# Fitting a nanobody to a DUF3006 protein

The starting design was a 115-residue nanobody with no well-defined position on its target, a DUF3006 domain-containing protein from Oscillospiraceae. All complexes described here were modelled, and all binding outcomes were predictions rather than measurements.

Target: MRKLVIDRFDGKYAICEGEGKDGEIRKFAIPMQEVPKDASEGVCIVINDEGEIAVDHEETEKRKAQILSKEKKLIK

Starting nanobody: QVQLQESGGGLVQPGGSLRLSCAASGSVSSVILTGWYRQPPGKQREWVATITPLGGTEYADSVKGRFAISRDNAKNTVYLQMNDLKPEDTAVYYCNAETLSSESWGQGTQVTVSS

Folding the sequences together gives this model.
Amino acid sequence: MRKLVIDRFDGKYAICEGEGKDGEIRKFAIPMQEVPKDASEGVCIVINDEGEIAVDHEETEKRKAQILSKEKKLIK
Amino acid sequence: QVQLQESGGGLVQPGGSLRLSCAASGSVSSVILTGWYRQPPGKQREWVATITPLGGTEYADSVKGRFAISRDNAKNTVYLQMNDLKPEDTAVYYCNAETLSSESWGQGTQVTVSS
Repeated sequence: MRKLVIDRFDGKYAICEGEGKDGEIRKFAIPMQEVPKDASEGVCIVINDEGEIAVDHEETEKRKAQILSKEKKLIK
Repeated sequence: QVQLQESGGGLVQPGGSLRLSCAASGSVSSVILTGWYRQPPGKQREWVATITPLGGTEYADSVKGRFAISRDNAKNTVYLQMNDLKPEDTAVYYCNAETLSSESWGQGTQVTVSS
């Protein structure tokens, strides 16, 4: 199971970020036909062991809440 | 499954150049990221460069400006052009390919930079 975040759409691909095998965040290019219809930029997706992709709505909302909390703490 | 075969390693003097090849076979249309990694003697494997199917590239700071990763989609092959080689570039170089469901490594190819 692999977790990625959709960074942006770029033509035929969704550019995603996730943890690479070296533990660092890497960009991946996923063909748009593999991307769920309900996915948009900024959502979290889960890829199962068979390579099927679904939007992780719970993790997407959790991540949005975490980002908003961090932004409130960084009042400059 | 994706199978990977590296080639192009060898012995070279400092300042020399080599081009590594990583030929992919099997389920190659499913690859979402390809990369080169290296393991210097007595050290852990470290990232060198990656390339996406769109041709987007990323490099480790230690090789920027000296190494160039590229791809030939017709041959299902990814290359690593290594210029201005230094003794610290001595390592076994591994190709890695990721798909949505799997990861594959090649057997590795030795690069030795010695005066």

Numbering runs sequentially along each chain, without an antibody scheme. Each candidate was made from the best design so far, the incumbent.

## CDR2, CDR3 and the target's strands

The first candidate carried L54P in CDR2 and N96D in CDR3, where neither original residue had assignable contacts. The pair was expected to improve binding and was kept. Pro54 lay against target Tyr13 and Ala29, while Asp96 formed a salt bridge with target Lys21. A stiffer loop, the charge pair or both may have helped.

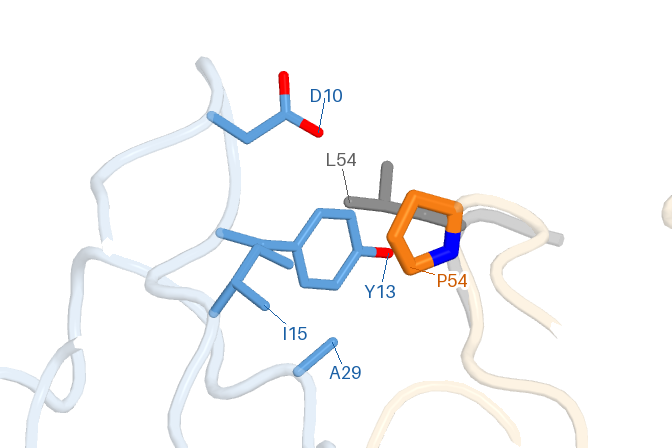
L54P beside target Tyr13 and Ala29, with the old side chain gray, the new one orange and target residues blue. In every panel, a dashed line is a polar contact in that particular model; the text goes by what most predictions agree on, which may be fewer bonds.

T50D changed a CDR2 threonine that only grazed target Arg26. Introduced into the incumbent, it produced a predicted gain in binding and was carried forward. Asp50 made a salt bridge with that arginine, the likely source of the gain.

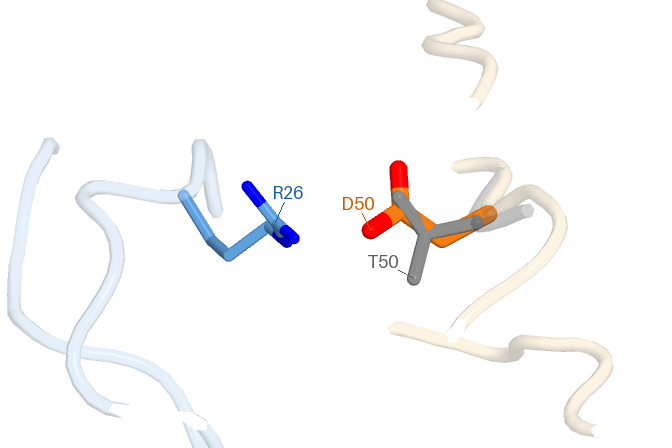
T50D next to target Arg26.

D50W replaced that aspartate, while L100Y changed a CDR3 leucine nestled among target Ile30, Glu34, Ile47, Gly51 and Ile53. With both made, the nanobody was predicted to bind far worse, so the incumbent stayed. No reliable complex emerged, perhaps because a charge pair was lost as bulk was added.

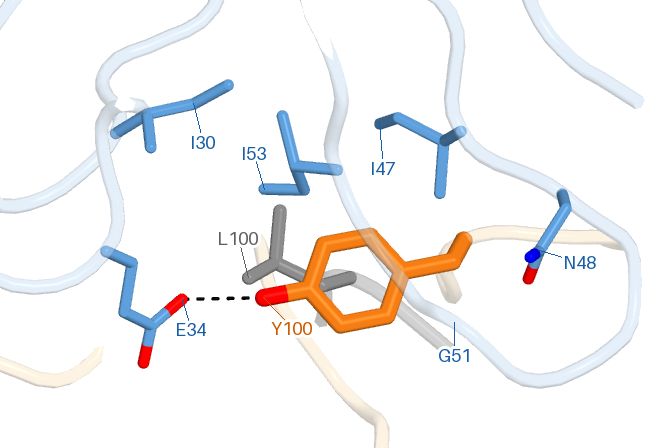
L100Y among target Ile30, Glu34, Ile47 and Ile53.

D50W returned with L33G in CDR1 and P54A. Asp50 had paired with target Arg26, Leu33 had touched target Phe28, and Pro54 had covered target Tyr13 and Ala29. The trio was expected to improve binding and became the incumbent. Trp50 rested on target Arg26 and Lys27, Gly33 made only faint contact, and Ala54 still met target Tyr13. Framework Tyr37 gained hydrogen bonds to the target's Glu24 and Lys21 backbone. Removing the leucine plausibly made room for tryptophan, whose ring suits long, positively charged side chains.

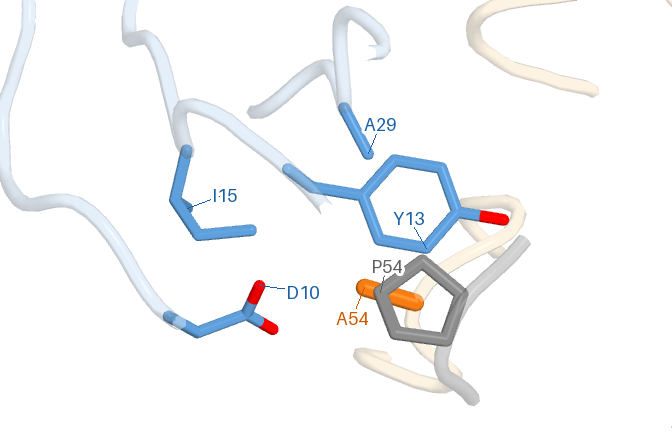
P54A beside target Tyr13 and Ala29.

L100Y was next tried alone, replacing the leucine on the target's isoleucine cluster. It produced no net change in predicted binding and was set aside. Tyr100 kept the target's Ile30, Ile47 and Ile53 and added a backbone hydrogen bond to its Arg2, but lost its Glu34 and Gly51. The trade was apparently even.

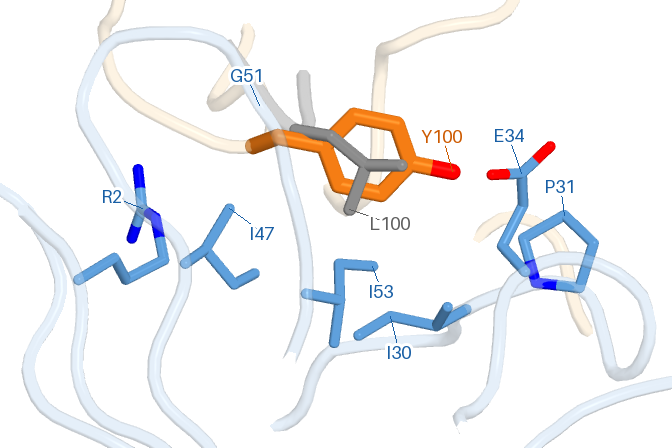
L100Y with target Arg2, Ile30, Ile47 and Ile53.

## CDR1 and the isoleucine cluster

I32L altered a CDR1 residue that lay along target Phe28, Ala29 and Ile30, bonding backbone to backbone with Ala29. Alongside it, A54I enlarged the alanine on target Tyr13. With these mutations, the nanobody was predicted to bind worse, and both were dropped. Leu32 kept the backbone bond but no longer packed against Ala29, Ile54 shifted to target Asp10 and Ile15, and binder Tyr37 lost its hydrogen bonds. Either change of shape could have nudged the interface.

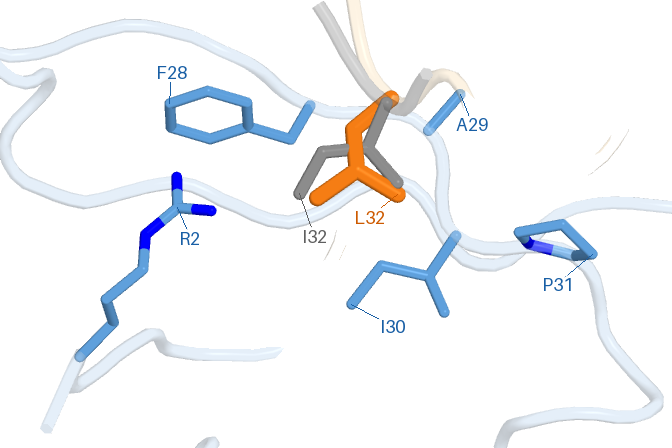
I32L along target Phe28, Ala29 and Ile30.

The same strand contact was changed again when I32L joined G35F, at a CDR1 glycine that brushed target Arg26. This pair was expected to weaken binding sharply and was rejected. The nanobody had no settled placement, possibly because a phenyl ring could not fit where glycine had been.

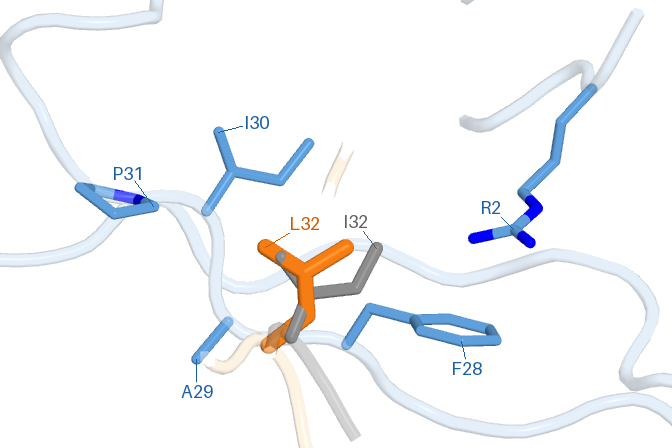
I32L near target Arg2, Phe28 and Ile30.

T99E and L100Y changed CDR3 neighbours: a threonine with a backbone hydrogen bond to target Arg2, and the leucine on the isoleucine cluster. Together they produced a computed gain in binding and were kept. Both new residues made backbone hydrogen bonds to Arg2, and Tyr100 covered the cluster. Since L100Y alone had been neutral, Glu99 probably tipped the balance, alone or with the tyrosine. Attraction to the arginine was plausible, although Glu99 showed no salt bridge.

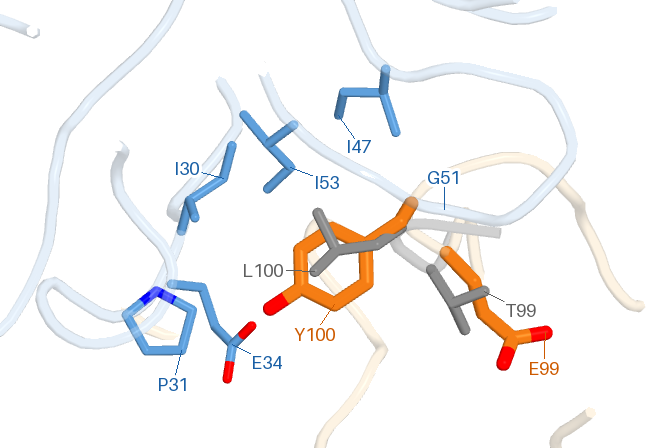
T99E and L100Y with target Ile30, Ile47 and Ile53.

The next candidate combined I32L with two reversions, G33L and Y100L. Ile32 now touched target Arg2, Phe28 and Ala29, Gly33 skimmed that phenylalanine, and Tyr100 occupied the cluster. With all three made, predicted binding was far worse, and the incumbent stood. No dependable complex formed. As in the earlier candidate containing both Leu33 and Trp50, those binder residues may have competed for space.

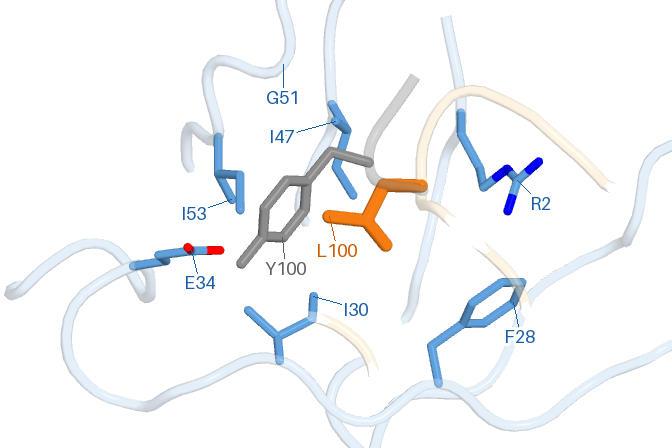
Y100L with target Arg2, Ile30, Ile47 and Ile53.

## Around target Tyr13 and Ala29

I32L, at the Ala29 strand, was then paired with A54L, at the alanine on target Tyr13. They were expected to weaken binding greatly and were discarded. The nanobody lacked a clear position, as had the starting design, which also carried Leu54. Leucine may have been too large there.

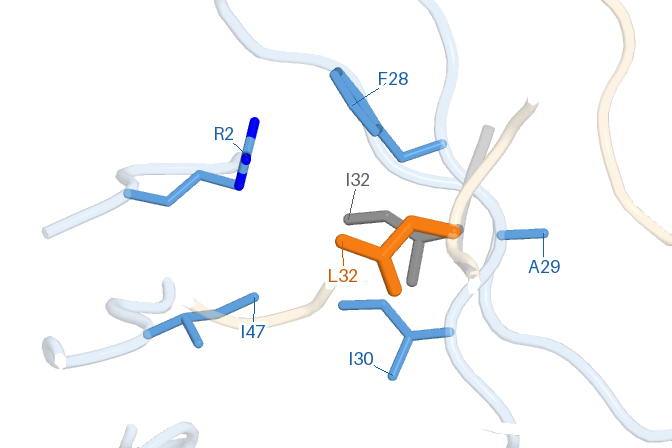
I32L beside target Arg2, Phe28 and Ala29.

Another candidate joined I32L to P53K, replacing a CDR2 proline seated on target Tyr13 and Ala29. Introduced into the incumbent, they produced a large predicted loss and were not kept. The complex became uncertain, perhaps because flexible, charged lysine was a poor substitute for a compact ring, though Leu32 could have contributed.

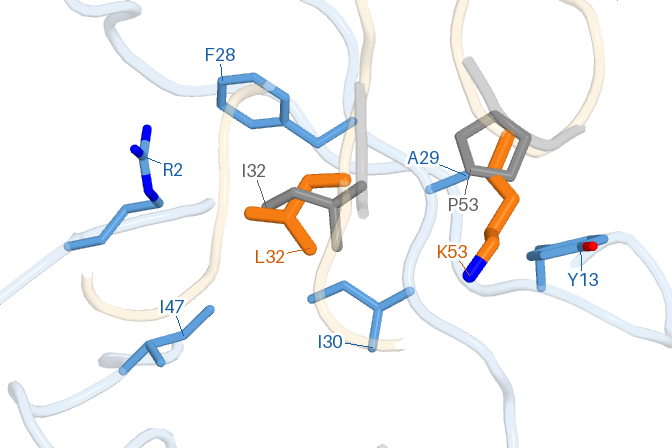
I32L and P53K with target Tyr13, Phe28 and Ala29.

W50T removed a tryptophan that by now lay on target Arg26 and Phe28 and hydrogen-bonded to the target's Lys27 backbone. A54I again enlarged the Tyr13 contact. With both made, the nanobody was predicted to bind far worse, leaving the incumbent in place. It found no convincing fit, plausibly from opening a gap at one site while crowding another.

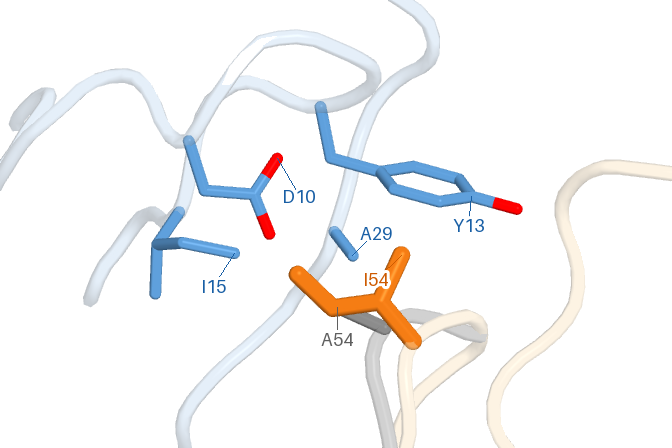
A54I laid onto the incumbent's pose near target Asp10, Tyr13 and Ile15.

## Target Lys21 and the neighbouring strand

E103D shortened a CDR3 glutamate that lay against target Lys21 in a salt bridge. It was expected to weaken binding severely and was rejected. No reliable placement remained. Because the charge was unchanged, glutamate's extra reach probably mattered.

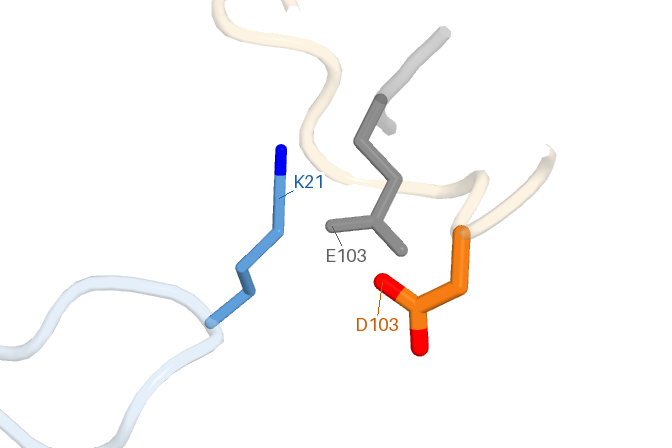
E103D laid onto the incumbent's pose beside target Lys21.

D96Y replaced another CDR3 residue salt-bridged to the same lysine. It produced a gain in predicted binding and entered the incumbent. Tyr96 packed against target Lys21, while binder Tyr37 lost touch with target Asp22. With binder Glu103 available to balance the charge, a ring along the lysine's hydrocarbon stem may have been worth more than a second acid.

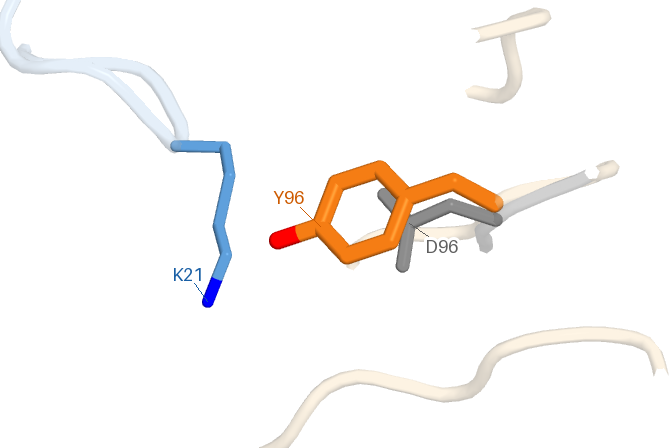
D96Y beside target Lys21.

E58V removed a CDR2 glutamate that formed a salt bridge with target Arg26 and touched target Lys27. S102N changed a CDR3 serine at the fringe of target Arg2. With both made, computed binding was far worse, and neither was kept. The complex was poorly defined. Losing the salt bridge seemed the likelier cause, though it was not tested separately.

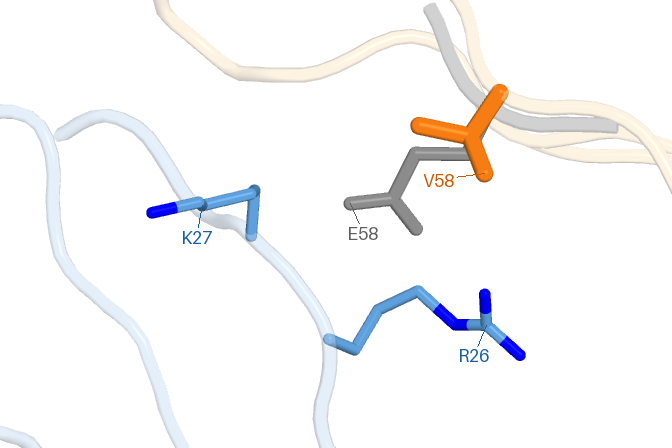
E58V laid onto the incumbent's pose near target Arg26 and Lys27.

## The tip of CDR2

T52V exchanged a hydroxyl for a methyl on a residue touching target Lys27 and Phe28. It was expected to weaken binding, so threonine stayed. Val52 retained both contacts and added target Ala29, so the contacts did not explain the loss.

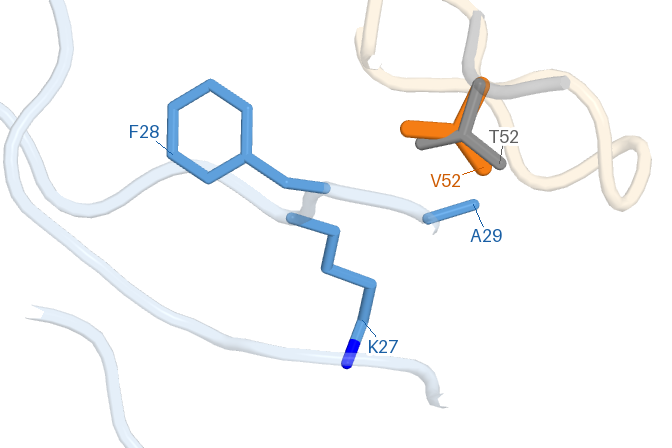
T52V along target Lys27, Phe28 and Ala29.

V31L enlarged a CDR1 valine just within reach of target Ala29, and A54R replaced the alanine on target Tyr13. Together they produced a large loss in predicted binding and were dropped. No clear arrangement emerged, consistent with limited room at binder position 54, although Leu31 might also have interfered.

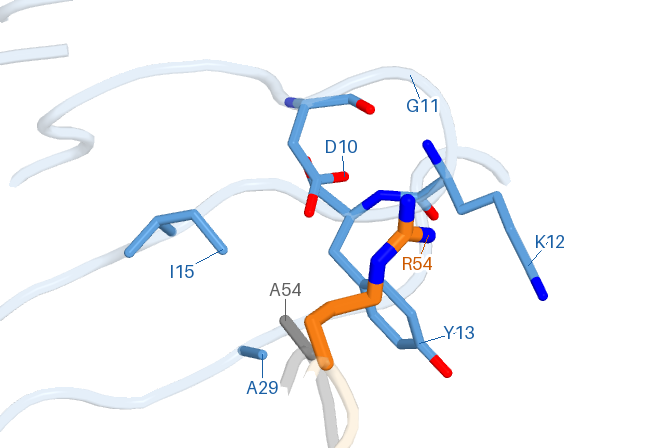
A54R laid onto the incumbent's pose near target Asp10, Lys12 and Tyr13.

## The whole interface

The best design was the D96Y candidate, which differed from the start by L33G, T50W, L54A, N96Y, T99E and L100Y. It had a confidently modelled interface and was predicted to bind far better than the starting nanobody.

Final nanobody: QVQLQESGGGLVQPGGSLRLSCAASGSVSSVIGTGWYRQPPGKQREWVAWITPAGGTEYADSVKGRFAISRDNAKNTVYLQMNDLKPEDTAVYYCYAEEYSSESWGQGTQVTVSS

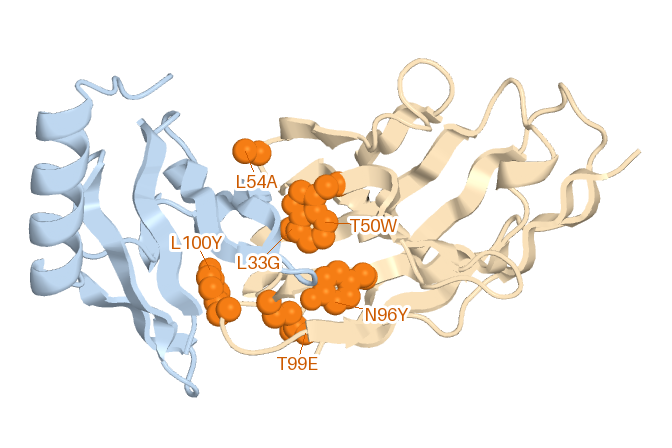
The final complex, with the target pale blue, the binder pale orange and side chains that differ from the start as orange spheres.

The predictions favored a binder that covered the target's strand from Arg26 to Ile30. Binder Ile32 supplied backbone pairing, Trp50 a broad ring apparently accommodated by Gly33, and Glu58 a countercharge for the arginine. Compact Thr52, Pro53 and Ala54 fitted against that strand and target Tyr13.

In CDR3, they favored aromatic rings combined with acids. Tyr96 and Glu103 shared target Lys21, Tyr100 covered the isoleucine cluster, and Glu98 formed a salt bridge with target Arg2, with Glu99 alongside.

They disfavored shortening binder Glu103 or replacing Thr52 with valine. Less certainly, because these were only tested in combinations, they argued against Leu32, bulk at positions 35 and 54, Leu33 together with Trp50, and giving up Pro53 or Glu58.